Engineer: How does a nanobody grip a surface where leucines lie among charged side chains and exposed backbone? That is the problem at this site on the molybdopterin synthase sulfur carrier subunit from Acidobacteriota.

The target is: MPASTAKENIEIDLLFFGATADISGVRRVKRRVSPEIKVSKMLEQVLGEYPKLSTLKLLVSLNREYSTGHEIIHDNDELAIFTAVSGG

The starting nanobody is: QVQLQESGGGLVQAGGSLRLSCAASGTIDNILVMGWYRQAPGKERELVAGILASGSTFYADSVKSRFTISRDNAKNTVYLQMNSLKPEDTAVYYCAAKQWGIFVEPYWGQGTQVTVSS

A model of the two together, with the target as the first chain:
């Protein structure tokens, strides 16, 4: 029984809409990310890649449900990043 | 929510250096990125530098190699070391933090003036 099987990266879909798509230049992109990554950690990486998103008020959903940032992302999940219209 | 206090701005000759500080207080959990933006008269606020919670950094092309962002986690403070300053670096510099509350949104300091004379 192997006790040392390394966990492999997972693949997820990042989705961008409206202003967030204008900034990222894409509407949907696949990303390979660490297994068991939290939504907040994934968003941190997105903000590093697309720094102009940092000026926007954002909502984030995981598999079409609004995220609190604490959820664990799994293989083939969808993470959507869009603007919070009029401060919510 | 987080509160941000900048310091370290001022008047400096071209070629000189300044170090800006931004102390974070209040609710400081769930900050994803901190950084610096600047705004010169008649221009849009633009990114200068940022540091992710992970410690990874990023810079605008115009300041790369001259400016260095760093963080002291014990003091909840982010610094911007600005070397080889040019007149075009003249602007109000704003500290910013991106924080996950109900929304993921930016919070801003009040800004500190940096003026670089030729």
């Amino acid at each position: 029984m192997p006790a040392s099987t390394a966990k492999e990266n997972i693949e997820i879909d990042l989705l961008f809409f409206g202003a967030t798509a204008d900034i990222s230049g894409v509407r949907r992109v696949k990303r390979r990310v660490s297994p068991e990554i939290k939504v907040s950690k994934m968003l941190e990486q997105v903000l590093g890649e697309y720094p102009k998103l940092s000026t926007l008020k954002l909502l984030v959903s995981l598999n079409r449900e609004y995220s609190t940032g604490h959820e664990i992302i799994h293989d083939n999940d969808e993470l959507a990043i869009f603007t919070a219209v009029s401060g919510g | 929510q987080v509160q941000l206090q900048e310091s370290g701005g001022g008047l400096v000759q071209a070629g000189g250096s300044l170090r800006l500080s931004c102390a974070a207080s209040g609710t400081i959990d769930n900050i994803l990125v901190m950084g610096w933006y600047r705004q010169a008269p008649g221009k849009e606020r633009e990114l200068v530098a940022g540091i992710l919670a992970s410690g990874s950094t990023f810079y605008a092309d115009s300041v790369k190699s001259r400016f260095t962002i760093s963080r002291d986690n014990a003091k909840n403070t982010v610094y911007l070391q600005m070397n080889s300053l040019k007149p075009e670096d003249t602007a109000v510099y704003y500290c910013a933090a991106k924080q996950w509350g109900i929304f993921v949104e930016p919070y801003w300091g009040q800004g500190t003036q940096v003026t670089v004379s030729s």

Analyst: It has to cover the greasy patches while leaving polar groups with partners or water. Every structure and binding outcome here is computed rather than measured. Numbering runs sequentially along each chain, without an antibody scheme.

At the start, CDR1 and CDR2 meet the target's helical face around L43, E44 and L47. CDR3 sets W100 against target V39, L43, V60 and their neighbours, while binder V104 pairs backbone to backbone with target L58. The best design so far serves as the template for each round.

Engineer: Is this binder improved by the mutation F58Y?

Analyst: It appears so in the prediction, and Y58 enters the template. Both rings lie against target G48 and P51, where glycine and proline offer a good seat for a flat side chain. The CDR2 tyrosine adds a hydroxyl but no evident hydrogen bond, so the contacts leave the gain unexplained.

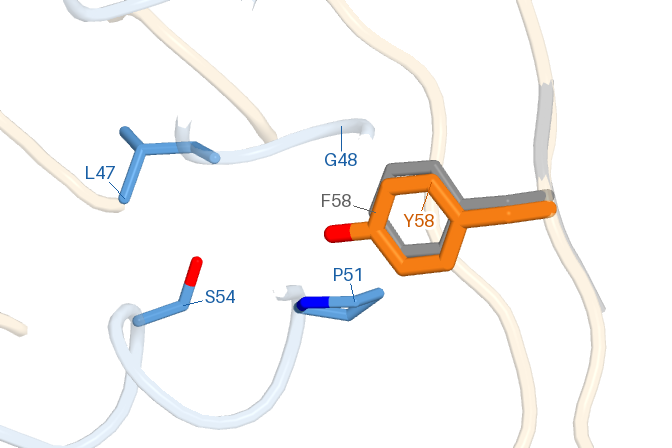
F58Y beside target G48 and P51, with the old side chain gray, the new one orange and target residues blue. Here and below, any dashes link polar atoms that lie close in one sampled model; some don't hold up in repeat predictions, and the text doesn't count them.

Engineer: Verdict on F103Y+P106A?

Analyst: Predicted to be detrimental. In CDR3, Y103 keeps the phenylalanine's contacts with target K57, L59 and A84. A106 gives up proline's contact with target T55 and only grazes target S54. Losing proline may also loosen the loop, though either mutation could be responsible.

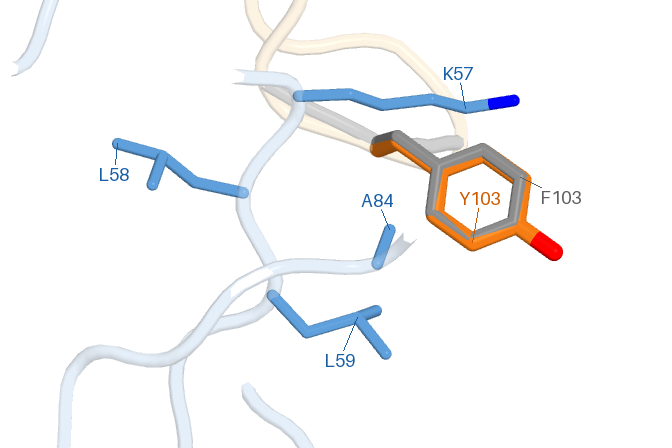
F103Y with target K57, L59 and A84.

Engineer: Is L32A+Y58F a gain or a loss?

Analyst: Seemingly a large loss, with no reliable binding pose predicted. Y58F merely restores the starting residue, which did support a pose, so suspicion falls on L32A. Alanine is probably too short to replace the CDR1 leucine against target L43 and L47.

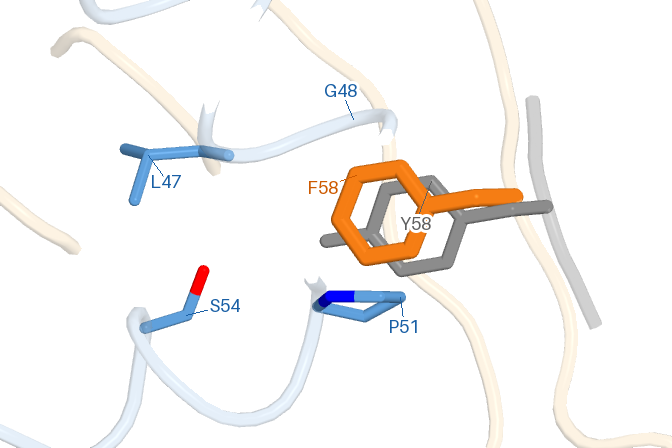
Y58F near target G48 and P51.

Engineer: Is I102D+F103Y a stronger binder than the template, or a weaker one?

Analyst: A stronger one, as modelled, and both mutations carry forward. In CDR3, I102 has no consistent partner, and D102 only brushes target L59. Y103 again meets target K57, L59 and A84. Replacing a little-used hydrophobic group with a water-friendly one is reasonable chemistry, but the contacts cannot assign the credit.

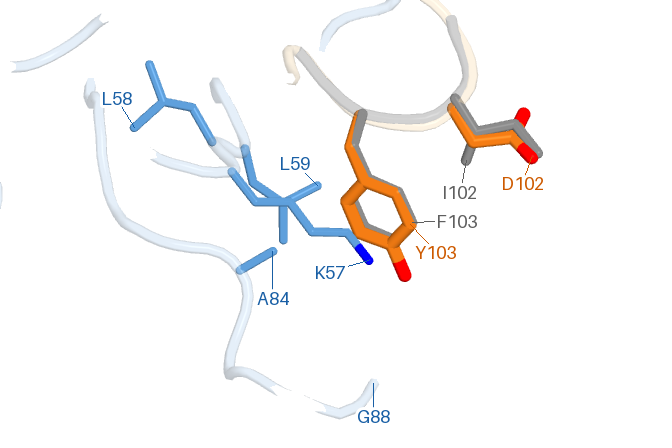
I102D+F103Y with target K57, L59 and A84.

Engineer: Does L52M+E105D improve the binder?

Analyst: It appears not; predicted binding worsens sharply. M52 covers target E44 and G48 as leucine does, and D105 makes a salt bridge to target K57, which E105 only touches in this template. However, binder A53 loses its backbone hydrogen bond to target E44. Flexible methionine may support CDR2 less well.

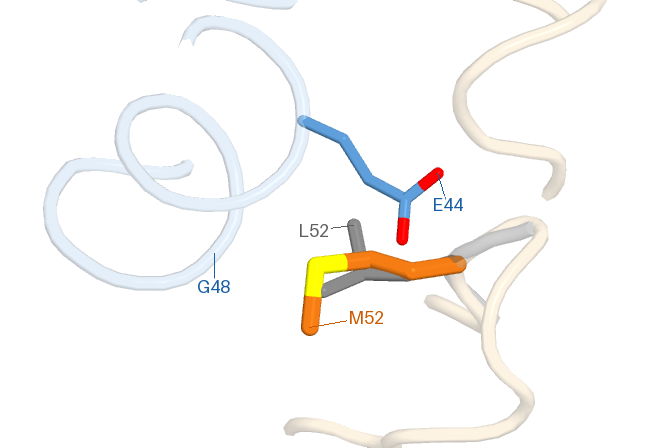
L52M beside target E44 and G48.

Engineer: Verdict on Y58D+E105D?

Analyst: Strongly detrimental in the model, which finds no dependable pose. Aspartate replaces the ring over target G48 and P51 with a small charge, plausibly a poor match. D105, at the position facing target K57, also features in the previous loss and may contribute.

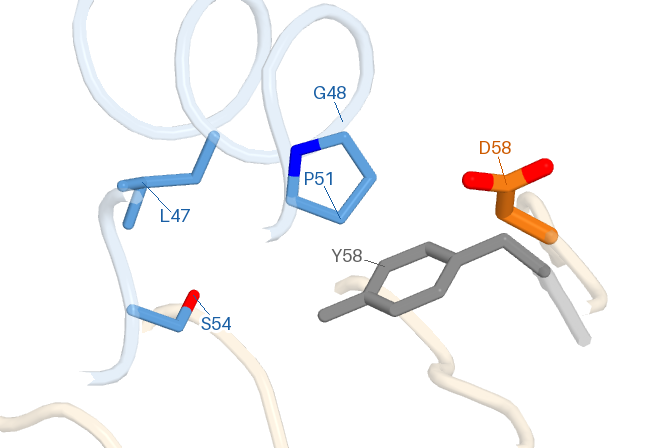
Y58D near target G48 and P51.

Engineer: Gain or loss for W100F?

Analyst: A large predicted loss. Phenylalanine reaches the same target residues: V39, S40, L43, V60, S67, T68 and G69. I infer that the broader tryptophan fills this partly greasy, partly polar surface more completely. Touching the same neighbours need not mean fitting them equally well.

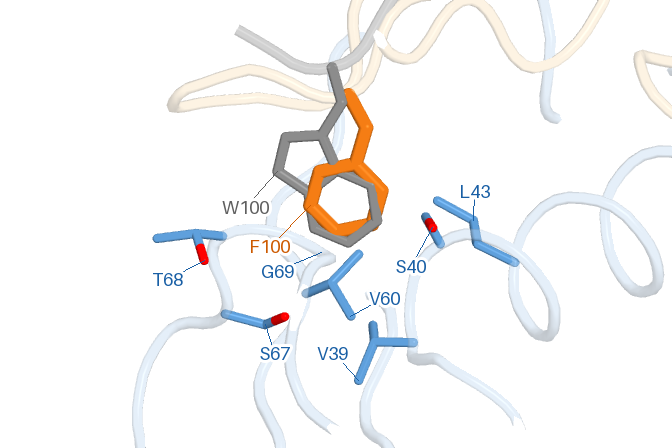
W100F among target V39, S40, L43, V60 and S67 to G69.

Engineer: Stronger or weaker with N30D+Y58V?

Analyst: Much weaker by prediction, and the pose becomes uncertain. In the template, N30 in CDR1 only skims target H70, whereas Y58 rests on target G48 and P51. Short, branched valine probably cannot replace that flat face, although the new charge at position 30 is not cleared.

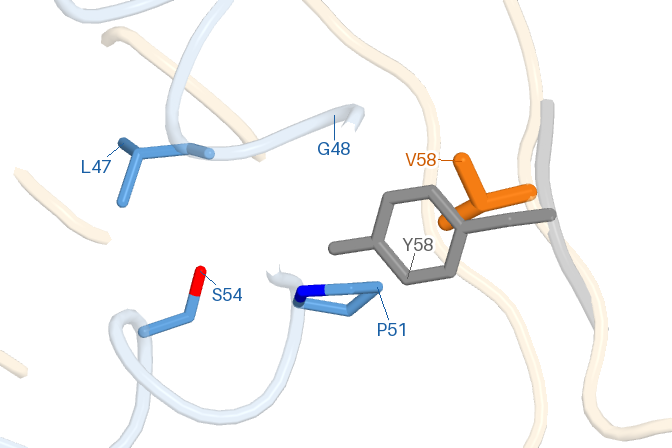
Y58V near target G48 and P51.

Engineer: Is the binder improved by K98V+E105Q?

Analyst: It appears so, by a large predicted margin, and both join the template. K98 in CDR3 touches target L47, S54 and L58 and hydrogen-bonds to the backbone of target L53, S54 and L56. V98 retains only a contact with target S54. Q105 stays against target K57, and binder V104 gains contact with target L58.

Burying lysine means stripping water from a charge, which may cost more than its hydrogen bonds repay. But both charges go together, so neither mutation earns the credit alone.

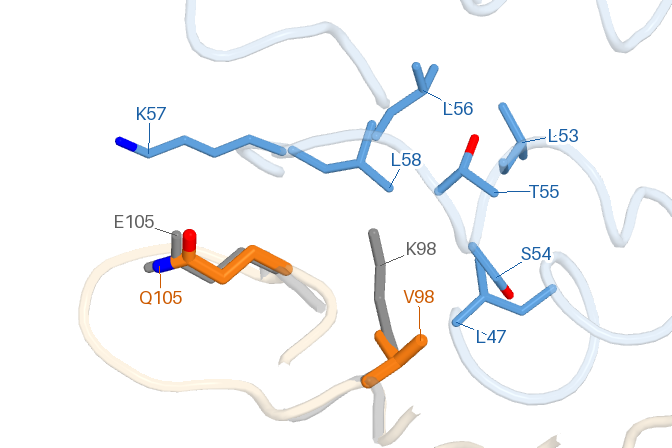
K98V+E105Q beside target L47 and L53 to L58.

Engineer: Verdict on D102R+V104L?

Analyst: Detrimental, the prediction says. R102 is as marginal against target L59 as aspartate is. L104 preserves contact with target L43 and L58 and the backbone bond to the latter. Elsewhere, binder V33 loses target L47 while binder V98 gains it. Extra bulk might shift the fit, or the charge reversal might hurt near target K57; the contacts don't decide.

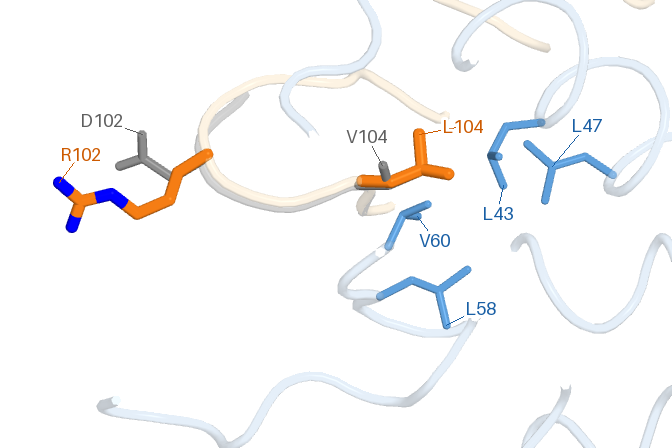
D102R+V104L with target L43, L47, L58 and V60.

Engineer: Would you call L32T a gain or a loss?

Analyst: A large loss, as computed. Threonine keeps target L47 but trades target L43 for E44, and binder V33 also comes away from target L47. A short polar residue seems unable to bridge the target's leucines, which fits the earlier suspicion about alanine.

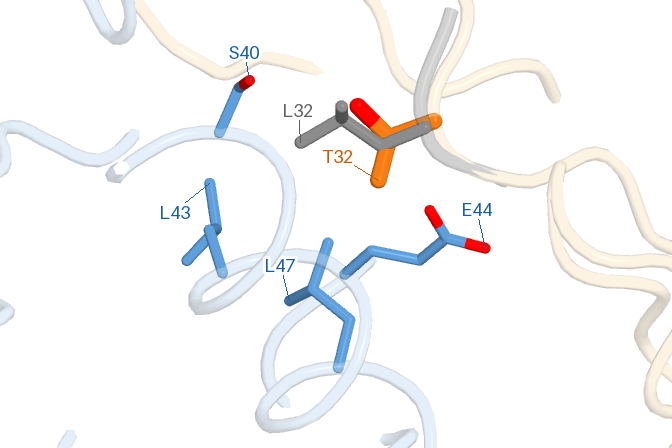
L32T with target S40, L43, E44 and L47.

Engineer: Does Y58M+P106V bind more strongly or more weakly than the template?

Analyst: Far more weakly in the model. M58 leaves target G48 and P51 for E44, and V106 moves from target T55 to S54. Binder L32, Y37 and L52 lose target L47, T55 and G48 respectively. The whole binder seems to shift when both rings go.

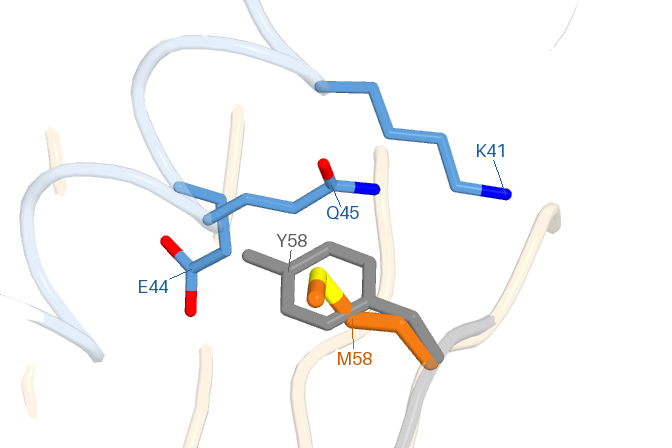
Y58M near target K41, E44 and Q45, with the old binder laid onto the new pose.

Engineer: Is L52H+P106L an improvement?

Analyst: It appears not; predicted binding falls steeply and no credible pose emerges. Histidine brings a polar ring where leucine covers target E44 and G48, while the other mutation removes the rigid proline against target T55. Either could disturb the fit.

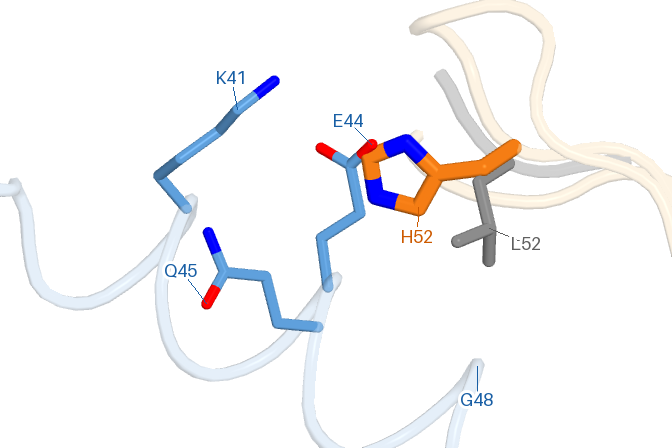
L52H near target E44 and G48, with the variant laid onto the earlier design's pose.

Engineer: Verdict on V33I+A53Q?

Analyst: Neutral in the prediction, so the template stands. I33 in CDR1 still meets target L47, though binder L32 loses that contact. Q53 keeps the hydrogen bond to target E44. That bond comes from the backbone, which may explain why a longer side chain is tolerated.

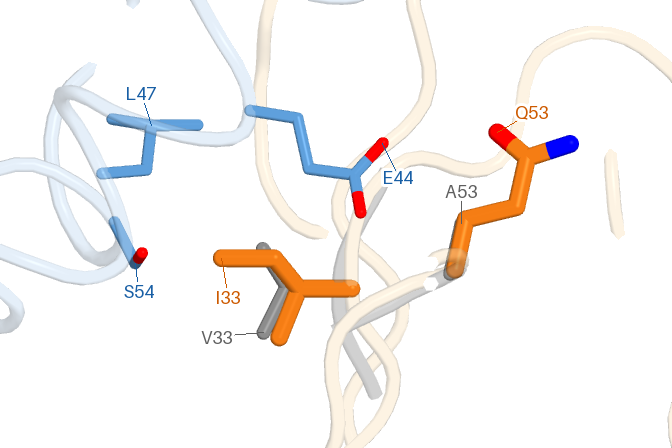
V33I+A53Q with target E44, L47 and S54.

Engineer: Gain or loss for V98H+W100F?

Analyst: Seemingly a heavy loss in predicted binding. H98 adds contact with target L47 and a hydrogen bond to the backbone of target S54, but binder V104 loses its side-chain fit against target L58. F100 keeps tryptophan's neighbours. Since W100F is already costly alone, histidine's own effect is unclear.

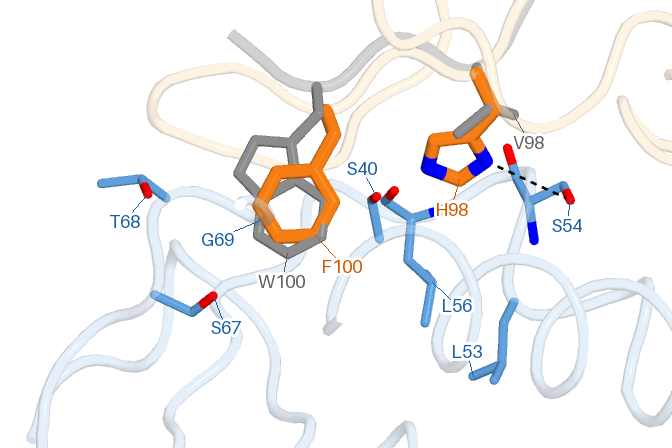
V98H+W100F with target S40, S54 and S67 to G69.

Engineer: Which describes L52N+Y103N, stronger or weaker?

Analyst: Weaker, as modelled. N52 loses target G48 and hardly reaches target E44, and binder A53 and S54 both lose their backbone bonds to that glutamate. N103 keeps target K57 and L59 but not A84. Small amides probably cover both patches less well.

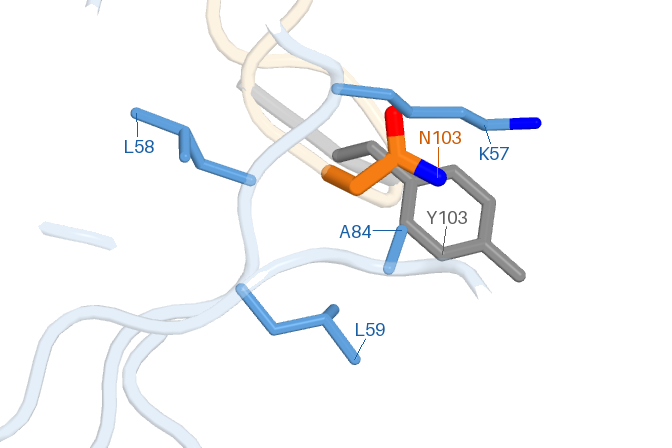
Y103N with target K57, L59 and A84.

Engineer: Is the binder improved by N30I+L52Y?

Analyst: It appears not; predicted binding is much worse. I30 settles against target S40 and H70, and Y52 adds target L47 to E44 and G48. Yet binder V33 loses target L47, and binder A53 loses its bond to target E44. That bond also breaks with M52 and N52, suggesting leucine's shape helps position CDR2, though none of these mutations comes alone.

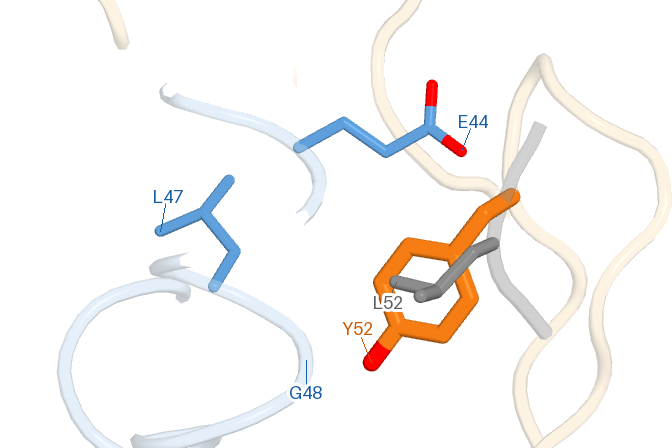
L52Y beside target E44, L47 and G48.

Engineer: Which design is best overall?

Analyst: The one carrying F58Y+K98V+I102D+F103Y+E105Q. It is predicted to bind far better than the start, with a confidently modelled interface.

Its sequence is: QVQLQESGGGLVQAGGSLRLSCAASGTIDNILVMGWYRQAPGKERELVAGILASGSTYYADSVKSRFTISRDNAKNTVYLQMNSLKPEDTAVYYCAAVQWGDYVQPYWGQGTQVTVSS

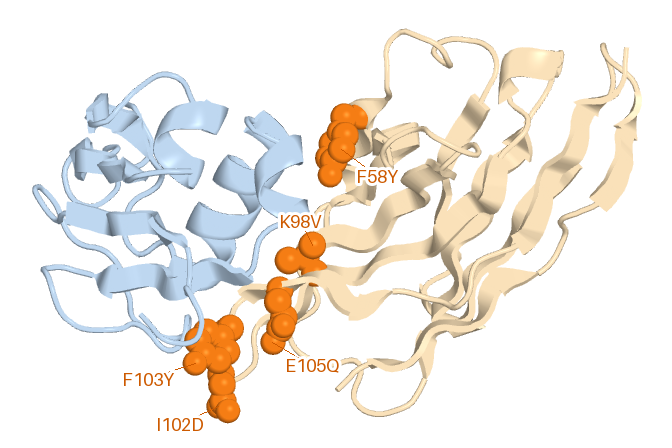
The final complex, with the target pale blue, the binder pale orange and side chains that differ from the start as orange spheres.

Engineer: What does this target want from a binder?

Analyst: The predictions favor tryptophan at binder position 100 over the patch around target L43 and V60, leucine at 32 across target L43 and L47, and tyrosine at 58 on target G48 and P51. Single mutations support those choices.

With less certainty, they favor binder L52 beside the CDR2 hydrogen bonds to target E44, an aromatic at 103 along target K57 and L59, V104 paired with target L58, and P106 on target T55. Uncharged V98 and Q105 are favored together, and D102 alongside Y103.

They argue against shrinking binder residues 32 or 100, dropping the ring at 58, or replacing L52 or P106. An added hydrogen bond or salt bridge is no assurance of better predicted binding here; keeping the close hydrophobic fit and the CDR2 bonds to target E44 seems to matter more.